Side-chain substitutions in a minibinder against a winged helix-turn-helix target

The target is a winged helix-turn-helix protein from Amycolatopsis, or possibly one domain of it.

Target sequence: MQITITPPLAPEDRLFLEDAAEGGALAHRARIVLLAAEGMAVKDIVTTLGVSKPTVILWRKRYAAEGIAGLADRPKPGRPRRVRPVVP

Starting binder sequence: SNFEYTEKDEEMIVELYPYMEGAFNSGYDLGSDSTLFGIVSATSEEFGFSKEQENEIKRLVKEEGFPRARSAADVEKAFDQLFNIFMEVKNQ

The two are predicted to dock like this:
Amino acid sequence: MQITITPPLAPEDRLFLEDAAEGGALAHRARIVLLAAEGMAVKDIVTTLGVSKPTVILWRKRYAAEGIAGLADRPKPGRPRRVRPVVP
Amino acid sequence: SNFEYTEKDEEMIVELYPYMEGAFNSGYDLGSDSTLFGIVSATSEEFGFSKEQENEIKRLVKEEGFPRARSAADVEKAFDQLFNIFMEVKNQ
């Protein structure tokens, strides 16, 4: 399976991301994805947006895996557990 | 913090964030040592940190202190803080 460092934008996503990037709860996530799609290196995204390197990587990967839906907060609680990422 | 992340480091990013998000959504306090230590123990086991490294991560978590998370933005901040502690200990 091949995964690019910079996921291409799905054509239908650009307008949504540009709107989200203007402000609101998803702005930094949308800005990360837009800059990455323009080919900006992770270190330059960090300095341009004032966000951390793991945050940049997180939202790039979430968009690559799930598209726009991956950028949203999860609306439902996770399963109760002893605060472990359980894959029993 | 200027280190290139390995593929395993990036896998940890992808797994740690939803674990912390799930804990927050289930009502756990991401500012609490008991919640964070559970997350640290599980993450250390999965990603092959030694017991000595795990103990050092817990020490730093307690020393730095985590504010109570009240929103998704606070979860991102807690994730960033915790992941950076893991990387600091890994690179010692």

All structures and binding effects described here are computed predictions, and none has been measured.

The first round tests E76K, which is expected to reduce affinity sharply. In the starting binder, Glu76 of helix 4 forms a salt bridge with target Arg29, hydrogen-bonds to His28 and rests against Trp59. With lysine, no reliable binding arrangement emerges. The likely cause is that a positive charge now faces an arginine, turning attraction into repulsion. The starting design remains the incumbent, the best design so far, on which the next round builds.

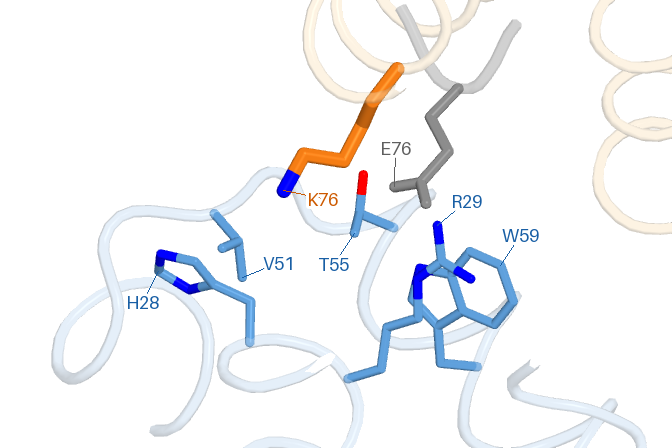
E76K near target His28, Arg29 and Trp59, with the old side chain in gray, the new one in orange and target residues in blue. These views use one predicted model apiece and draw its polar contacts as dashes; a bond that most other predictions lack is treated as absent in the text.

Round 2 makes A72H, and this substitution is expected to enhance affinity. Binder Ala72, also in helix 4, only grazes Asp73 in a target loop, whereas the longer histidine lies against it. The binder settles into an altered position, and its Glu76 gains a hydrogen bond to target Trp59. The benefit may come from the fuller contact, the new bond or both. This variant becomes the incumbent.

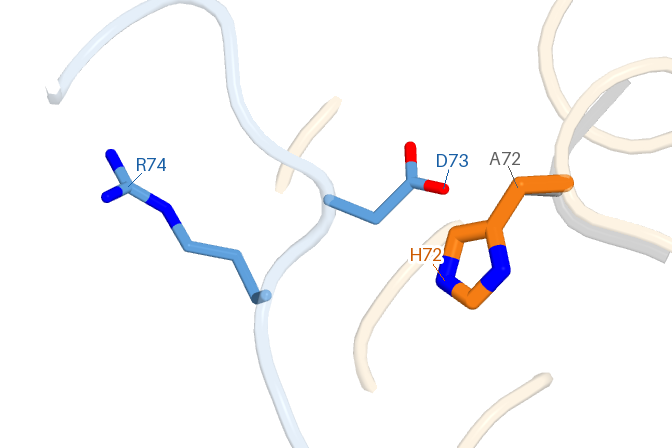
A72H beside target Asp73 and Arg74.

Round 3 combines E15Y+E21W+F79K+F83Y, with a large expected reduction in affinity. In the incumbent's helix 1, Glu15 touches target Arg82, and Glu21 hydrogen-bonds to the backbone of Arg74. In its helix 4, Phe79 covers target Pro54 and Leu58, and Phe83 also meets Pro54. The variant has no dependable modelled complex and is dropped. A lysine on that nonpolar patch and a bulky tryptophan by the loop are both plausible liabilities, but their effects cannot be separated.

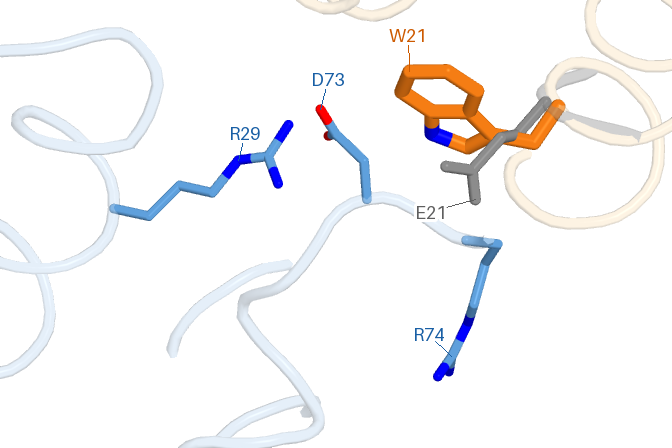
E21W near target Arg29, Asp73 and Arg74, with the variant superimposed on the earlier design's pose.

In round 4, E76M is expected to reduce affinity greatly. Methionine keeps the binder against target Trp59 and reaches Thr55, but the salt bridge to Arg29 and the hydrogen bonds to His28 and Trp59 disappear, and the binder moves. Since an uncharged replacement also fares badly, avoiding repulsion seems insufficient: the site appears to need the carboxylate's polar interactions. Glu76 stays.

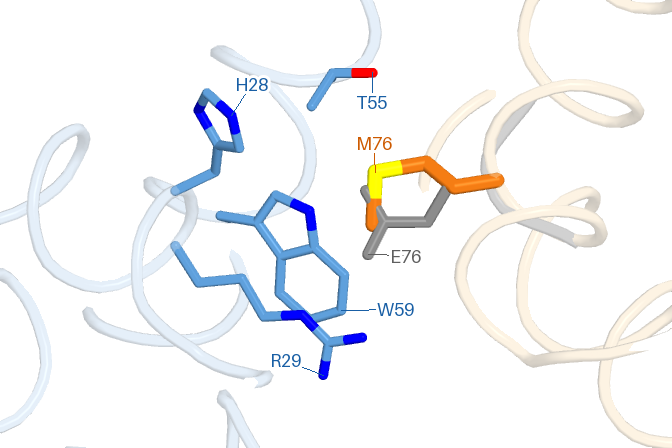
E76M among target His28, Arg29, Thr55 and Trp59.

Round 5 introduces E10K+E45K+E46R+F83T, and affinity is expected to fall steeply. Binder Lys10, in helix 1, still lies along target Ile57 and Lys61, but cannot form the glutamate's salt bridge to Lys61. In helix 2, Arg46 gives up a salt bridge to target Arg82, while position 45 has no lasting contact either way. Thr83 still meets target Pro54, although binder Tyr5 loses touch with it. Reversing charges opposite a basic surface probably contributes to the loss, and the set is discarded.

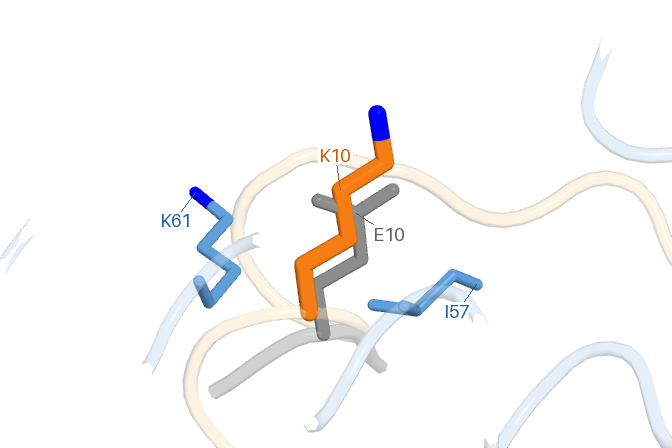
E10K beside target Ile57 and Lys61.

For E10D+Y17N+E45R+F83V, in round 6, the expected reduction in affinity is large. Binder Asp10 keeps its charge but forms no salt bridge with target Lys61, presumably because it is shorter. Asn17, in helix 1, retains target Leu58 and hydrogen-bonds to Arg62, but gives up the tyrosine's contact with Trp59. Val83 stays on target Pro54, and Arg45 finds no partner. As the binder repositions, its Glu76 also leaves Trp59 and its Tyr5 leaves Pro54. The new hydrogen bond apparently cannot offset these combined losses, and the incumbent stands.

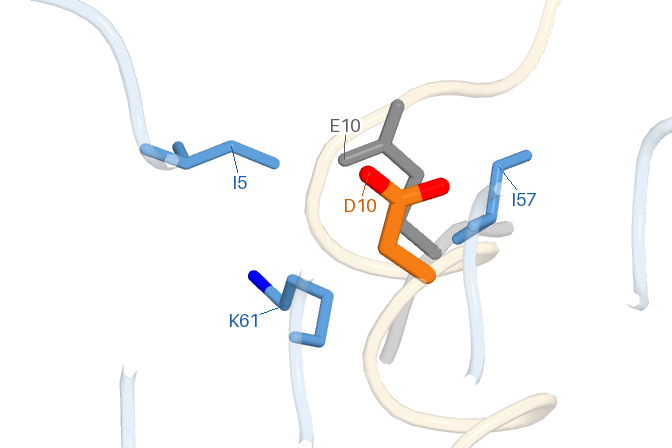
E10D with target Ile5, Ile57 and Lys61.

Round 7 tries E10K+I13L+N25K+E45Q, which is expected to reduce affinity severely. In the incumbent, Ile13 fits among target Pro54, Ile57 and Leu58, while Asn25, further along helix 1, hydrogen-bonds to the loop at Arg74 and Lys76. No trustworthy complex is obtained for the variant, so it is set aside. Its new lysines at 10 and 25 would both face positive residues, a possible explanation, though the altered branching at position 13 could also matter.

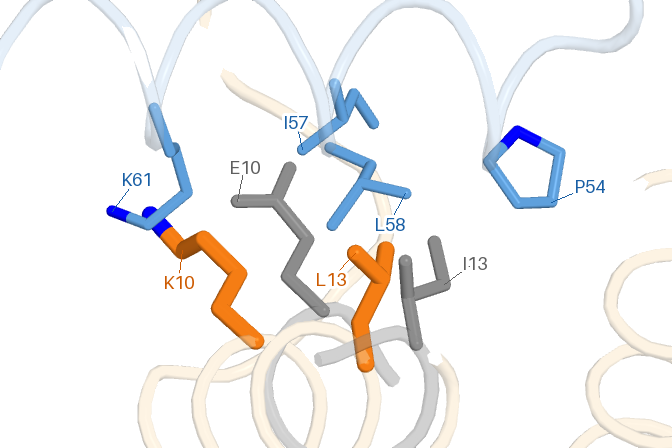
I13L and E10K near target Pro54, Ile57, Leu58 and Lys61.

With P18N+S26A+Y28E+A42S, round 8 is expected to enhance affinity. The substituted residues themselves do little at the interface: binder Asn18 just brushes target Arg62 and Arg74, Ala26 loses the serine's faint contact with Lys76, and Glu28 and Ser42 make no persistent contact. The binder nonetheless adjusts its position, so that its Glu21 forms salt bridges with target Arg62 and Arg74 and its Phe24 meets Lys76. Removing a proline may let helix 1 sit differently, and the added negative charge may suit the basic target, but no one substitution can be credited. The whole set passes into the new incumbent.

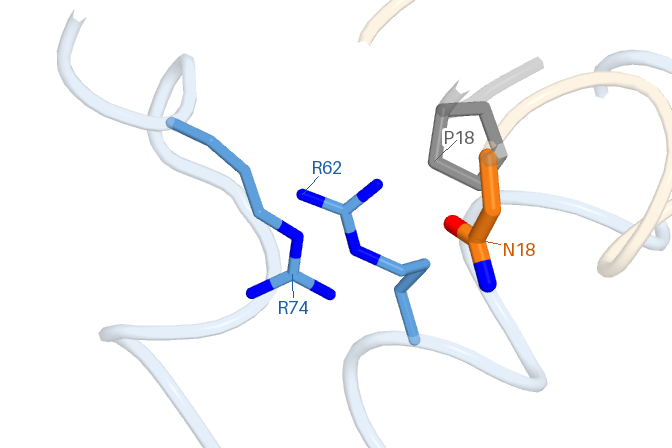
P18N near target Arg62 and Arg74.

Round 9 tests E4L and is expected to leave affinity essentially unchanged. In the binder's N-terminal loop, either residue merely skims target Lys53, suggesting that this charge contributes little. The salt bridge from binder Glu21 to target Arg74 and the contact from binder Phe24 to target Lys76 both lapse without evident cost. The leucine is not adopted.

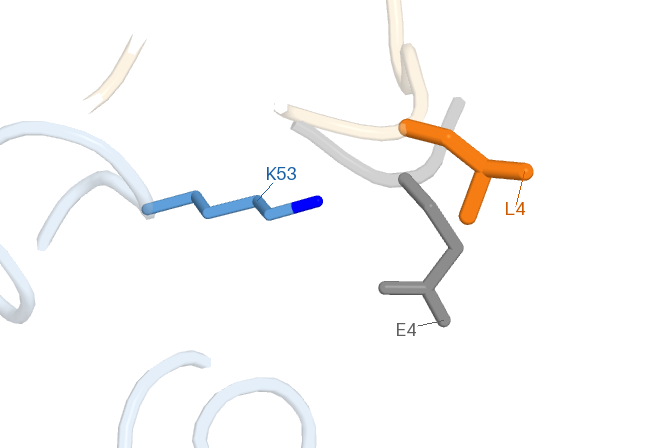
E4L next to target Lys53.

In round 10, E4D+Y5W+E21H+F79M is expected to lower affinity substantially. Binder Trp5 preserves the tyrosine's contacts with target Lys53, Pro54 and Ile57, while Asp4 drifts out of contact. His21 makes only glancing contact with the target loop, forfeiting the salt bridges to Arg62 and Arg74 and the backbone hydrogen bond. Met79 keeps target Pro54 but loses Leu58, and the displaced binder's Phe24 and Asn25 come away from Lys76. Losing Glu21 is a reasonable suspect, though it is not tested alone. The incumbent is retained.

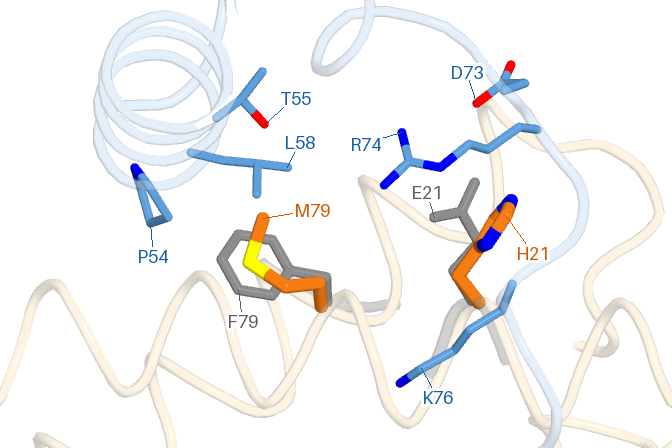
E21H and F79M with target Pro54, Leu58, Asp73, Arg74 and Lys76, the old binder superimposed on the new pose.

Round 11 makes F79L, with no appreciable change expected in affinity. The binder's phenylalanine spans target Pro54 and Leu58, whereas leucine scarcely reaches Leu58. Binder Tyr5 also parts from Pro54, and Phe24 from target Lys76. The thinner contacts do not explain the neutral result, but a smaller nonpolar residue seems acceptable here. With nothing gained, Phe79 stays.

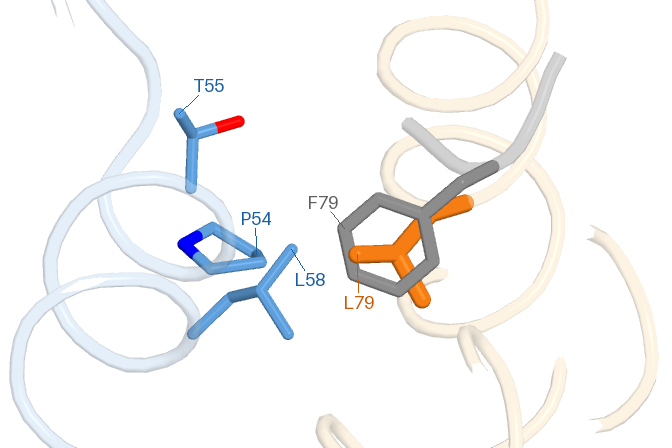
F79L near target Pro54, Thr55 and Leu58.

After E4D+E15Y+E52S+E56Q, in round 12, affinity is expected to stay about the same. Binder Asp4 touches target Lys53 as lightly as glutamate does. Position 15, along with positions 52 and 56 in the binder's helix 3, has no sustained target contact before or after, which probably explains the tolerance. None of these substitutions is carried forward.

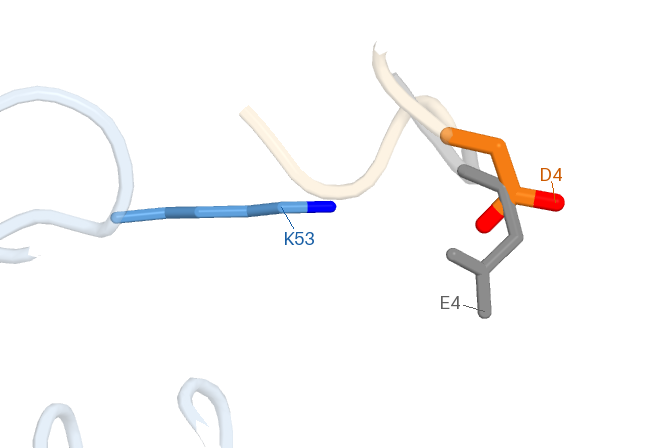
E4D beside target Lys53.

Round 13 tests Y17S, which is expected to reduce affinity. Binder Tyr17 lies across target Leu58 and Trp59, and serine retains only Leu58. Binder Glu21 loses its salt bridges and Phe24 its contact with target Lys76, although Asn25 gains a hydrogen bond to the backbone of target Pro75 and touches Pro77. Like asparagine earlier, the small polar residue fails to reach Trp59, suggesting that a large side chain helps seat helix 1. The tyrosine is kept.

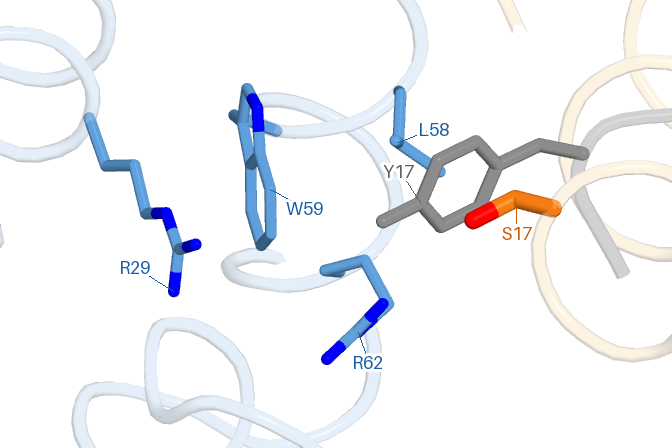
Y17S among target Arg29, Leu58, Trp59 and Arg62.

Round 14 brings together Y5K+E10L+I13Y+E76D, and a major reduction in affinity is expected. No credible complex is modelled, so only the original contacts offer clues. Binder Tyr5, Glu10 and Ile13 together surround target Ile57, and the substitutions put a charge on that patch, remove the partner of Lys61 and may crowd the surface. Binder Asp76 might also be too short to reach target His28, Arg29 and Trp59. Any of these could contribute, and the variant is dropped.

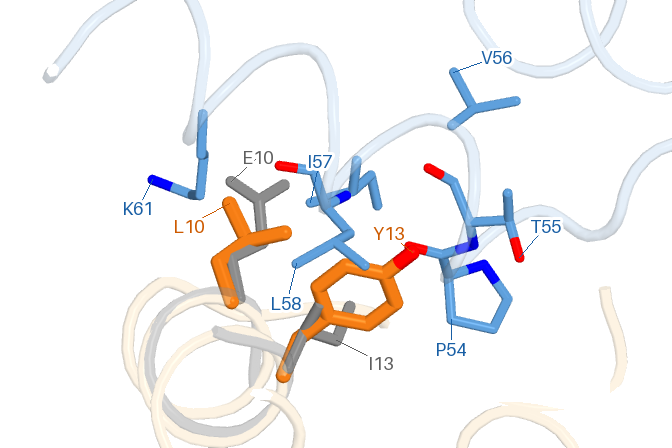
I13Y and E10L near target Pro54, Ile57, Leu58 and Lys61, with the variant overlaid on the earlier design's pose.

In round 15, F3I+Y5F+E10D+N25F is expected to reduce affinity. Binder Ile3 keeps the hydrogen bond to target Lys53, as befits a bond made by the backbone, and Phe5 keeps the tyrosine's contacts. Asp10 again lacks the salt bridge to target Lys61. Phe25 lies along target Asp73, Arg74 and Pro75 but loses the asparagine's hydrogen bond to Arg74, and the binder moves, taking its Phe24 off Lys76. The missing polar interactions may outweigh the added nonpolar contact. The incumbent holds.

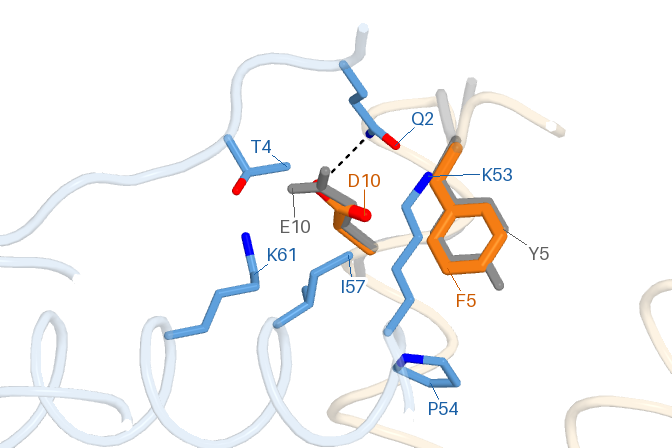
Y5F and E10D near target Lys53, Pro54, Ile57 and Lys61, with the old binder overlaid on the new pose.

Round 16 makes Y17F, whose expected effect on affinity is negligible. The binder's phenylalanine covers target Leu58 and Trp59 as tyrosine does. Binder Phe3 loses its hydrogen bond to target Lys53, and Phe24 its contact with Lys76, at no apparent cost. Set beside Y17S, this implies that the ring matters and the hydroxyl is dispensable. The incumbent is unchanged.

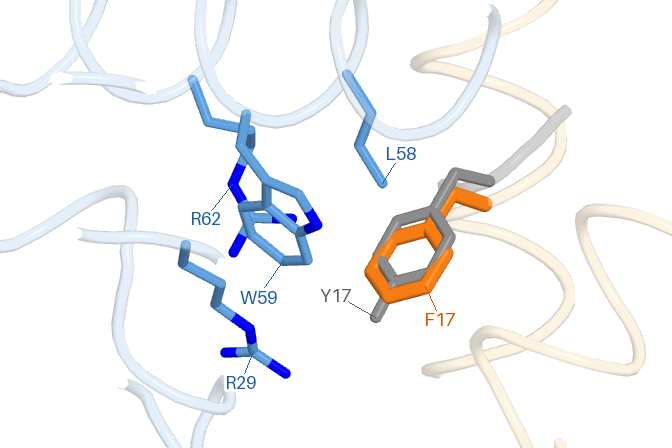
Y17F among target Arg29, Leu58, Trp59 and Arg62.

Round 17 combines E4D+Y17F+E21Q+F47Y, and affinity is expected to decline. Binder Asp4 and Phe17 preserve the earlier contacts, and Tyr47, in helix 2, stays clear of the target. Gln21 still touches target Arg74, but loses the backbone hydrogen bond and the salt bridges to Arg62 and Arg74. The binder slips, and its Phe24 and Asn25 leave target Lys76. Because E4D and Y17F each appear in neutral variants, E21Q is the likeliest cause, although an indirect effect of F47Y cannot be excluded. The set is not kept.

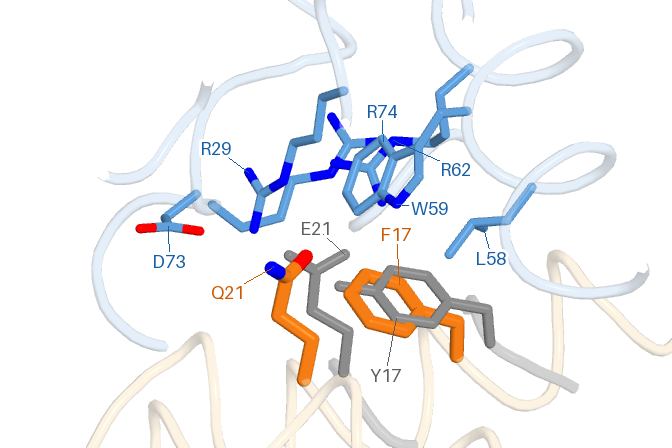
E21Q and Y17F with target Leu58, Trp59, Arg62, Asp73 and Arg74.

The best design overall is the one from round 8, carrying P18N+S26A+Y28E+A42S+A72H. It has a confidently modelled interface and is expected to bind much more strongly than the starting design.

Final binder sequence: SNFEYTEKDEEMIVELYNYMEGAFNAGEDLGSDSTLFGIVSSTSEEFGFSKEQENEIKRLVKEEGFPRARSHADVEKAFDQLFNIFMEVKNQ

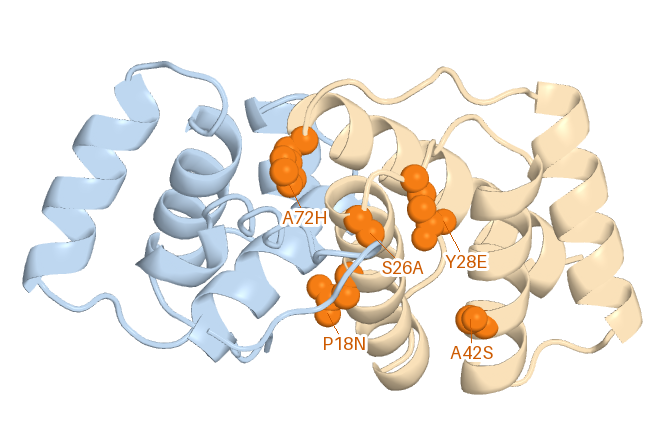
The whole final complex, with the target in pale blue, the binder in pale orange and side chains that differ from the start as orange spheres.

Against this target, the predictions favor nonpolar contact with Pro54, Ile57, Leu58 and Trp59, bordered by glutamates that meet basic residues. The clearest requirement is binder Glu76, facing target His28, Arg29 and Trp59. Binder Glu10, opposite Lys61, and Glu21, opposite Arg62 and Arg74, also appear worth preserving, though they are altered only in combinations. Histidine is preferred to alanine at binder position 72, beside target Asp73, and Asn18, Ala26, Glu28 and Ser42 are favored as a group.

For the nonpolar surface, the predictions favor an aromatic ring at binder position 17 and accept phenylalanine or leucine at 79. Binder Tyr5, Ile13 and Phe83 complete that surface, and Asn25 holds the target loop, though their separate contributions are untested. Positions 4, 15, 52 and 56 look permissive. The changes to avoid are reversing, neutralizing or shortening the interface glutamates, shrinking residue 17 to a small polar side chain, and probably placing lysine against the nonpolar patch.